# Side-chain changes in a nanobody against a Paenibacillus SAF domain

The site on this SAF domain-containing protein from Paenibacillus posed a mixed chemical problem. Its strands presented hydrophobic side chains among polar groups, with acidic residues nearby, so a binder had to cover nonpolar surface while satisfying the hydrogen-bonding groups it buried.

Target sequence: MDKIMTVSLAFDHKEEGTILVGVNPELDSLSYPEIESKIGDRIILKHDDHETIHEVRSIQISNSMANKKNIGISVGKNITTKDIQVGSVVYSHK

Starting nanobody sequence: EVQLVESGGGVVQPGGSLRLSCAASGFDMDYYFVYWYRQAAGIERELIASIFGSRLINYVDSVKGRFTISRDNSENTMYLQMNSLRAEDTGLYYCAKPPHFYKKGGDPRPHHDYWGQGTLVTVSS

Residues were numbered sequentially along each chain, without an antibody scheme. Initially, the nanobody's CDR1 and CDR2 loops lay against the target around Phe11 and Asn63 to Met65, while CDR3 reached target Ile59, Gln60 and the helix bearing Glu36. All structures and outcomes here were computed rather than measured, and real binding may differ.

Each mutant carried one change to the working design, the best sequence up to that point, and replaced it only by scoring above it.

## 1. Glutamate at position 59

With glutamate in place of Tyr59 in CDR2, the mutant scored below the working design. The tyrosine had only grazed target Met65, yet the mutant could not be placed reliably on the target. So marginal a contact did not explain the loss.

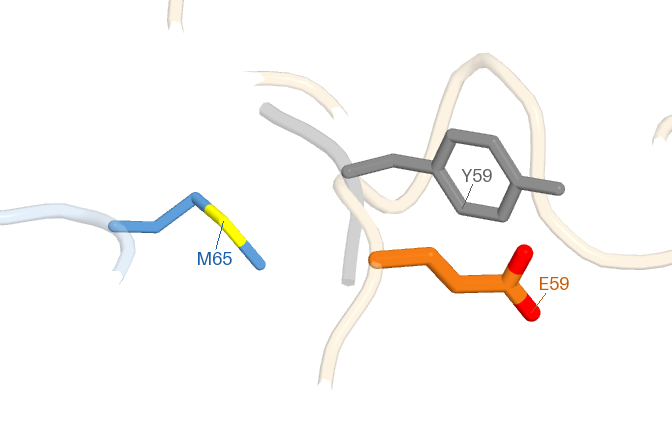
Glutamate (orange) in place of binder Tyr59 (gray), with target Met65 (blue). The close-ups each come from a single predicted structure, whose polar contacts are dashed; the text goes by what most predictions agree on, which may be fewer bonds.

## 2. Phenylalanine at position 59

Phenylalanine in place of Tyr59 scored far below the working design. This change kept the ring near target Met65 in the sequence and removed only its hydroxyl, but it left the binding geometry uncertain. Tyrosine may have supported the nanobody's own structure, although the contacts could not establish that.

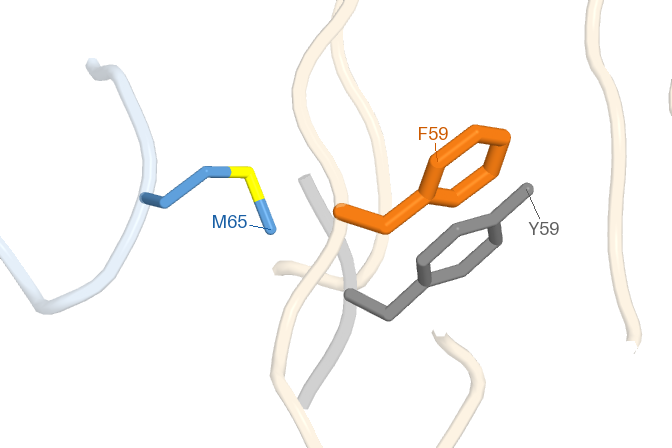
Phenylalanine in place of binder Tyr59, with target Met65.

## 3. Serine at position 103

Serine in place of Lys103 in CDR3 scored about level with the working design, and lysine stayed. Both residues merely brushed target Arg57 and Ser58, suggesting that neither length nor charge mattered much here. Binder Phe101 gained packing against target Ser58, while binder Lys104 lost its packing against target Glu36.

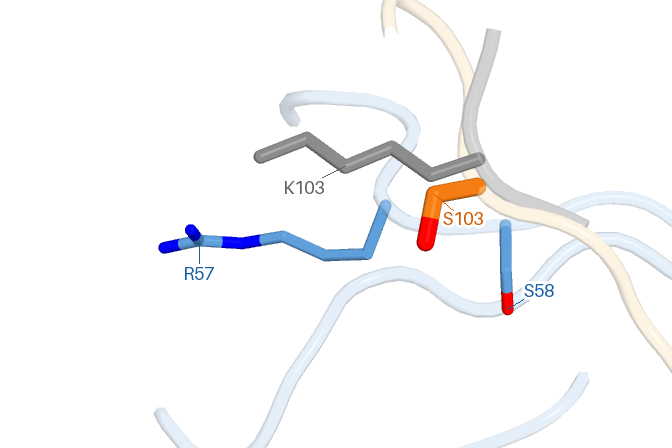
Serine in place of binder Lys103, with target Arg57 and Ser58.

## 4. Tyrosine at position 100

The mutant with tyrosine in place of His100 in CDR3 scored below the working design. Histidine had made only glancing contact with target Ile59 and Gln60, and tyrosine gave no dependable complex. The larger ring may have disturbed the neighboring loop residues, which engaged the target more closely.

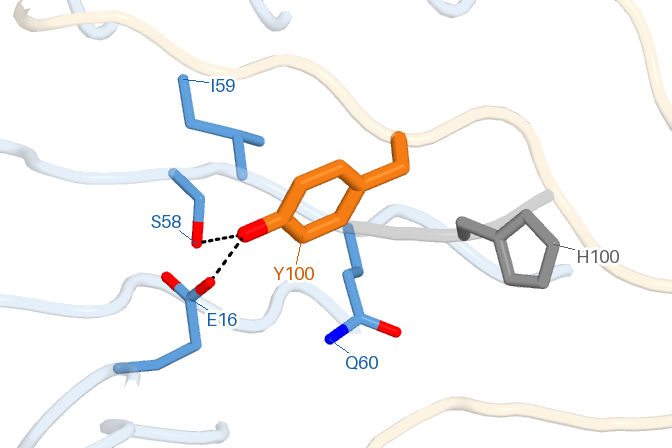
Tyrosine in place of binder His100, with target Glu16, Ser58, Ile59 and Gln60.

## 5. Tyrosine at position 33

Tyrosine in place of Phe33 in CDR1 scored above the working design and was carried forward. Both rings packed against target Ser64 and Asn70, while framework Val60 of the binder lost its packing against target Met65. The hydroxyl plausibly suited these polar neighbors, but no new hydrogen bond appeared to account for the gain.

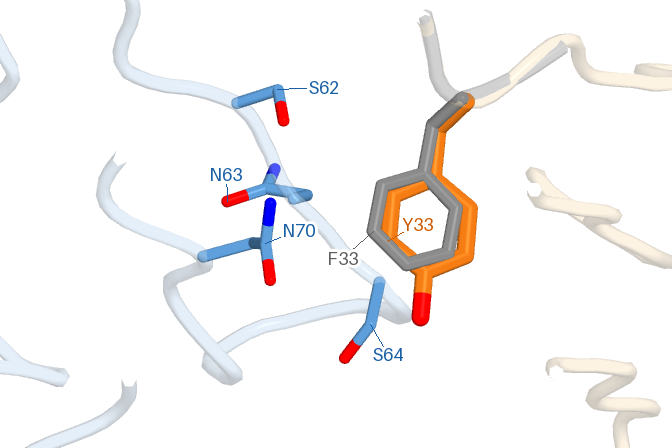
Tyrosine in place of binder Phe33, with target Ser62, Asn63, Ser64 and Asn70.

## 6. Aspartate at position 32

With aspartate in place of the binder's Tyr32 in CDR1, the mutant scored far below the working design. The ring had rested against target Gln60, and without it no trustworthy arrangement emerged. A short carboxylate probably could not replace that broad surface and would have been costly to shield from water.

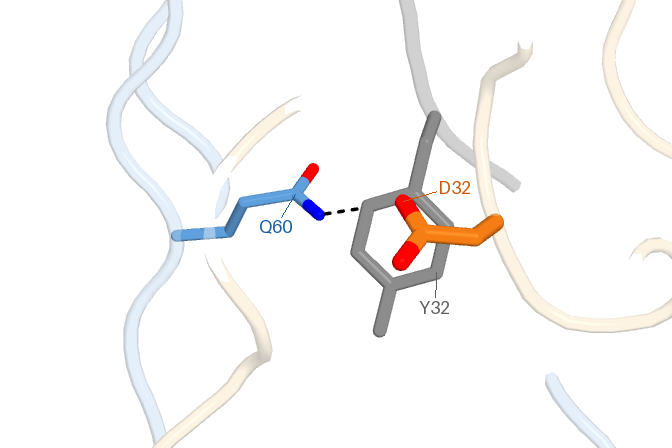
Aspartate in place of binder Tyr32, with target Gln60.

## 7. Asparagine at position 102

Asparagine in place of Tyr102 in CDR3 scored far below the working design. Tyrosine had hydrogen-bonded to target Glu36, packed against Glu36 and Ile59, and paired its backbone with that of Ile59. The mutant's placement was unresolved. Although asparagine can donate hydrogen bonds, it probably lacked the reach and surface to bridge the target's helix and strand.

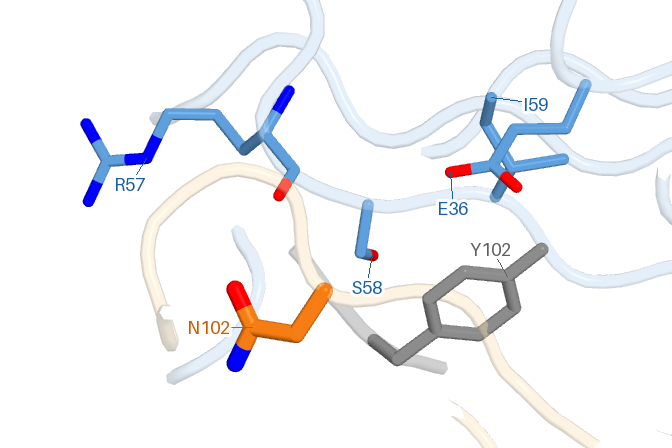
Asparagine in place of binder Tyr102, with target Glu36, Arg57, Ser58 and Ile59.

## 8. Lysine at position 59

Lysine in place of Tyr59 in CDR2 gave a mutant that scored far below the working design. No reliable complex was predicted, and tyrosine's faint contact with target Met65 again offered no explanation. Acidic, aromatic and basic replacements had all lost ground, which suggested a need for tyrosine itself.

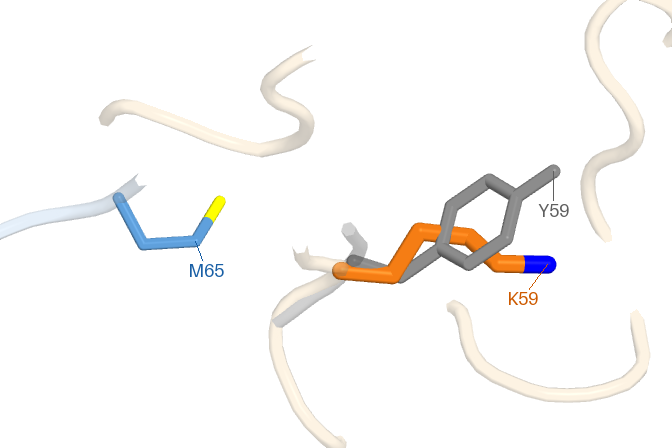
Lysine in place of binder Tyr59, laid onto the earlier design's pose, with target Met65.

## 9. Leucine at position 35

With leucine in place of Tyr35 in CDR1, the nanobody scored far below the working design. Tyrosine had packed against target Asn63 and hydrogen-bonded to its backbone, whereas the mutant had no well-defined position. Leucine's shorter, nonpolar side chain could not make that bond, which likely removed an anchor on the strand.

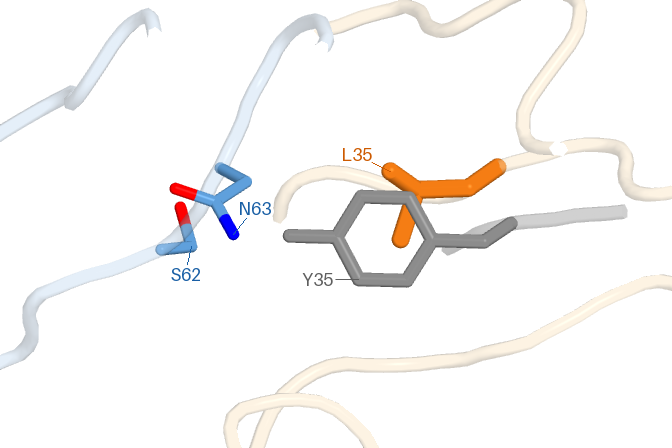
Leucine in place of binder Tyr35, with target Ser62 and Asn63.

## 10. Isoleucine at position 31

The mutant carrying isoleucine in place of Tyr31 in CDR1 scored above the working design and replaced it. Tyrosine had lain against target Phe11 and His13, while isoleucine met His13 and Ile19. Binder Asp28 also gained a hydrogen bond to target His13, and binder Phe52 and Arg55 gained packing against target Leu9. The compact, branched side chain may have fitted this largely hydrophobic patch better and let the surrounding loops settle.

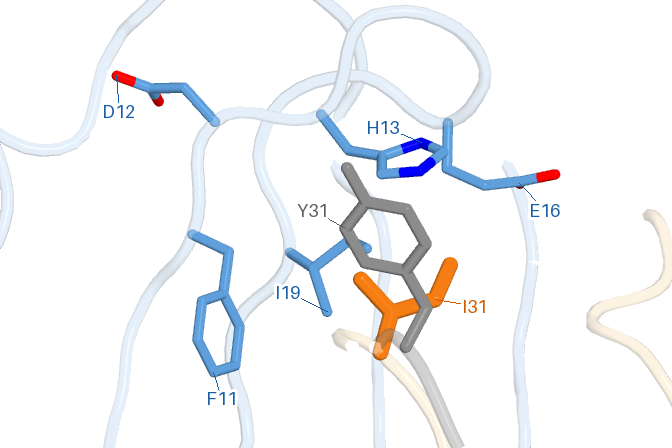
Isoleucine in place of binder Tyr31, with target Phe11, His13 and Ile19.

## 11. Valine at position 101

Valine in place of Phe101 in CDR3 scored far below the working design. The ring had nestled among target Glu16, Ile19, Ser58, Ile59, Gln60 and Gly72, and the mutant could not be positioned with confidence. Valine was still hydrophobic but probably too small to fill that space.

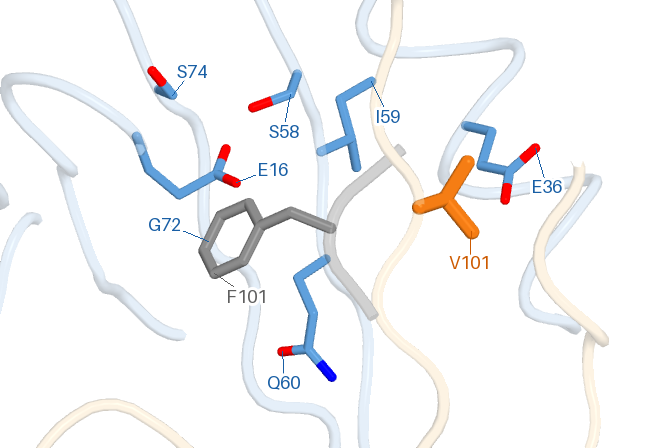
Valine in place of binder Phe101, laid onto the earlier design's pose, with target Glu16, Ser58, Ile59, Gln60 and Gly72.

## 12. Leucine at position 52

Leucine in place of Phe52 in CDR2 scored above the working design, and the change was kept. Leucine preserved the packing against target Phe11 and Val21 but gave up that against Leu9. It may have fitted the nonpolar patch more comfortably than the rigid ring, though the contacts alone did not explain the gain.

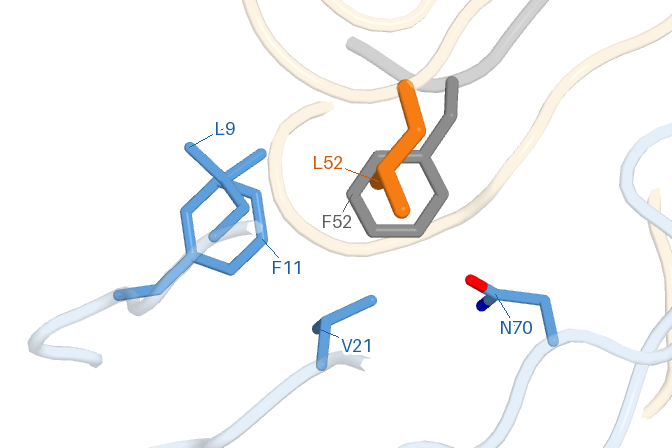
Leucine in place of binder Phe52, with target Leu9, Phe11, Val21 and Asn70.

## 13. Alanine at position 33

With alanine in place of Tyr33 in CDR1, the mutant scored below the working design. The ring's packing against target Ser64 and Asn70 gave way to a faint contact with Ser62. Binder Leu52 now reached target Asn70, and binder Lys104 shifted its packing from target Glu36 to Asp41. These adjustments apparently did not make up for the missing ring.

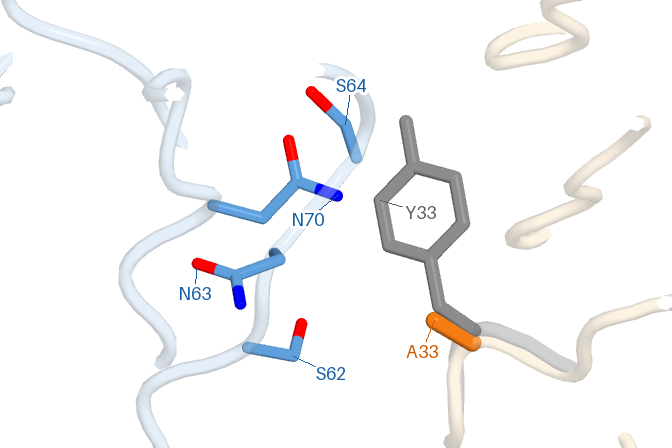
Alanine in place of binder Tyr33, with target Ser62, Asn63, Ser64 and Asn70.

## 14. Proline at position 109

Proline in place of Arg109 in CDR3 scored roughly even with the working design and was not adopted. Arginine had leaned on target Tyr32, whereas proline made no lasting target contact. Binder Lys104 also exchanged packing against target Glu36 for Val56. The arginine's contact therefore seemed dispensable.

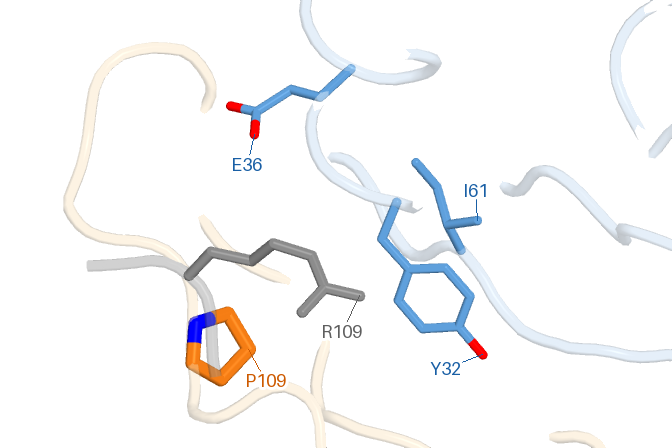
Proline in place of binder Arg109, with target Tyr32, Glu36 and Ile61.

## 15. Tyrosine at position 109

The mutant with tyrosine in place of Arg109 scored about the same as the working design, so arginine remained. Either side chain packed against target Tyr32. Trading a positive charge for an aromatic ring appeared to matter little beside this helix.

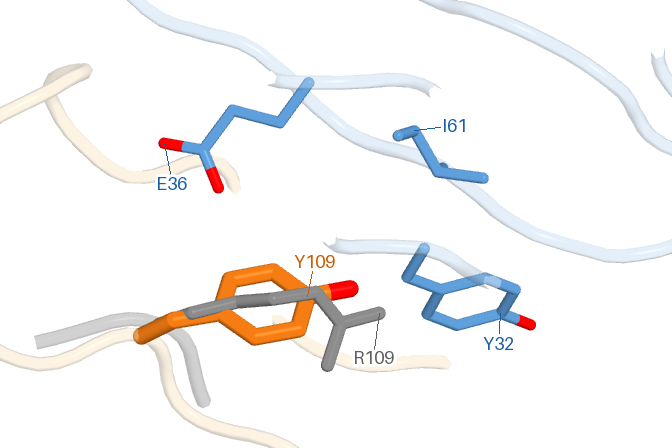
Tyrosine in place of binder Arg109, with target Tyr32, Glu36 and Ile61.

## 16. Lysine at position 101

Lysine in place of Phe101 in CDR3 scored far below the working design. No dependable complex was predicted without the ring, whose partners had included target Glu16, Ile19 and Ile59. Lysine might have paired with the glutamate, but like valine it lacked the broad, flat surface that this site seemed to favor.

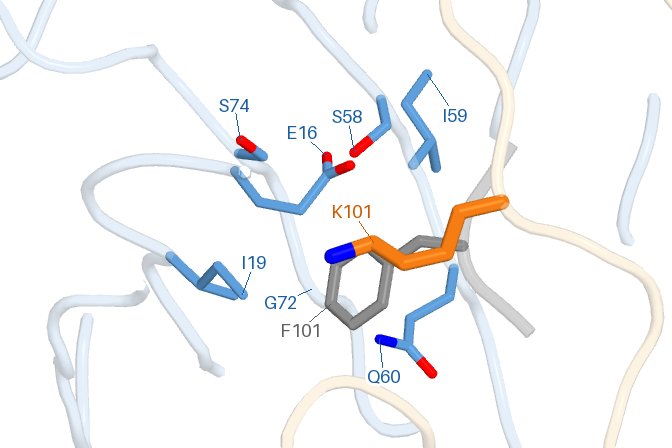
Lysine in place of binder Phe101, with target Glu16, Ile19, Ile59 and Gln60.

## The final design

The best design combined isoleucine in place of Tyr31, tyrosine in place of Phe33 and leucine in place of Phe52. It scored far above the starting nanobody, and its interface was predicted with confidence.

Final sequence: EVQLVESGGGVVQPGGSLRLSCAASGFDMDIYYVYWYRQAAGIERELIASILGSRLINYVDSVKGRFTISRDNSENTMYLQMNSLRAEDTGLYYCAKPPHFYKKGGDPRPHHDYWGQGTLVTVSS

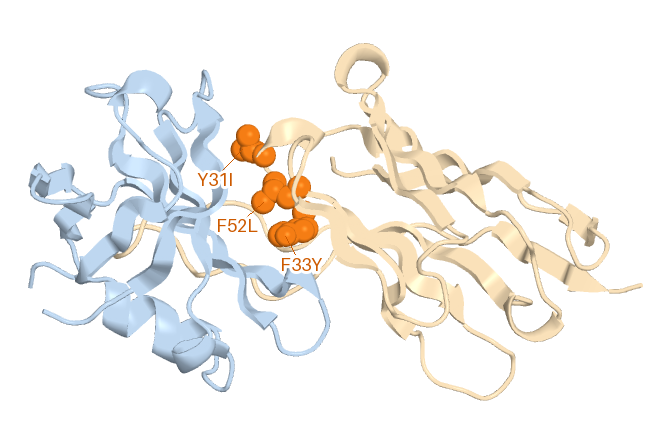
The whole final complex, with the target pale blue, the binder pale orange and the side chains that differ from the start as orange spheres.

## What the predictions favored

Over the target's hydrophobic patch, the predictions favored branched aliphatic side chains over the original rings. In the final design, binder Ile31 covered target Phe11, His13 and Ile19, and binder Leu52 covered target Phe11 and Val21.

Along the target stretch from Ser58 to Ser64, they favored aromatic binder residues. Phe101 supplied a broad packing surface, Tyr32 lay against target Gln60, and position 33 did best with tyrosine. Binder Tyr35 and Tyr102 combined packing with hydrogen bonds to the target's Asn63 backbone and Glu36, respectively.

The predictions argued against smaller or charged replacements for these rings. They also favored keeping binder Tyr59 and His100, showing that sparse target contact did not make a position free to change. Binder positions 103 and 109 tolerated the changes tried, without a predicted gain.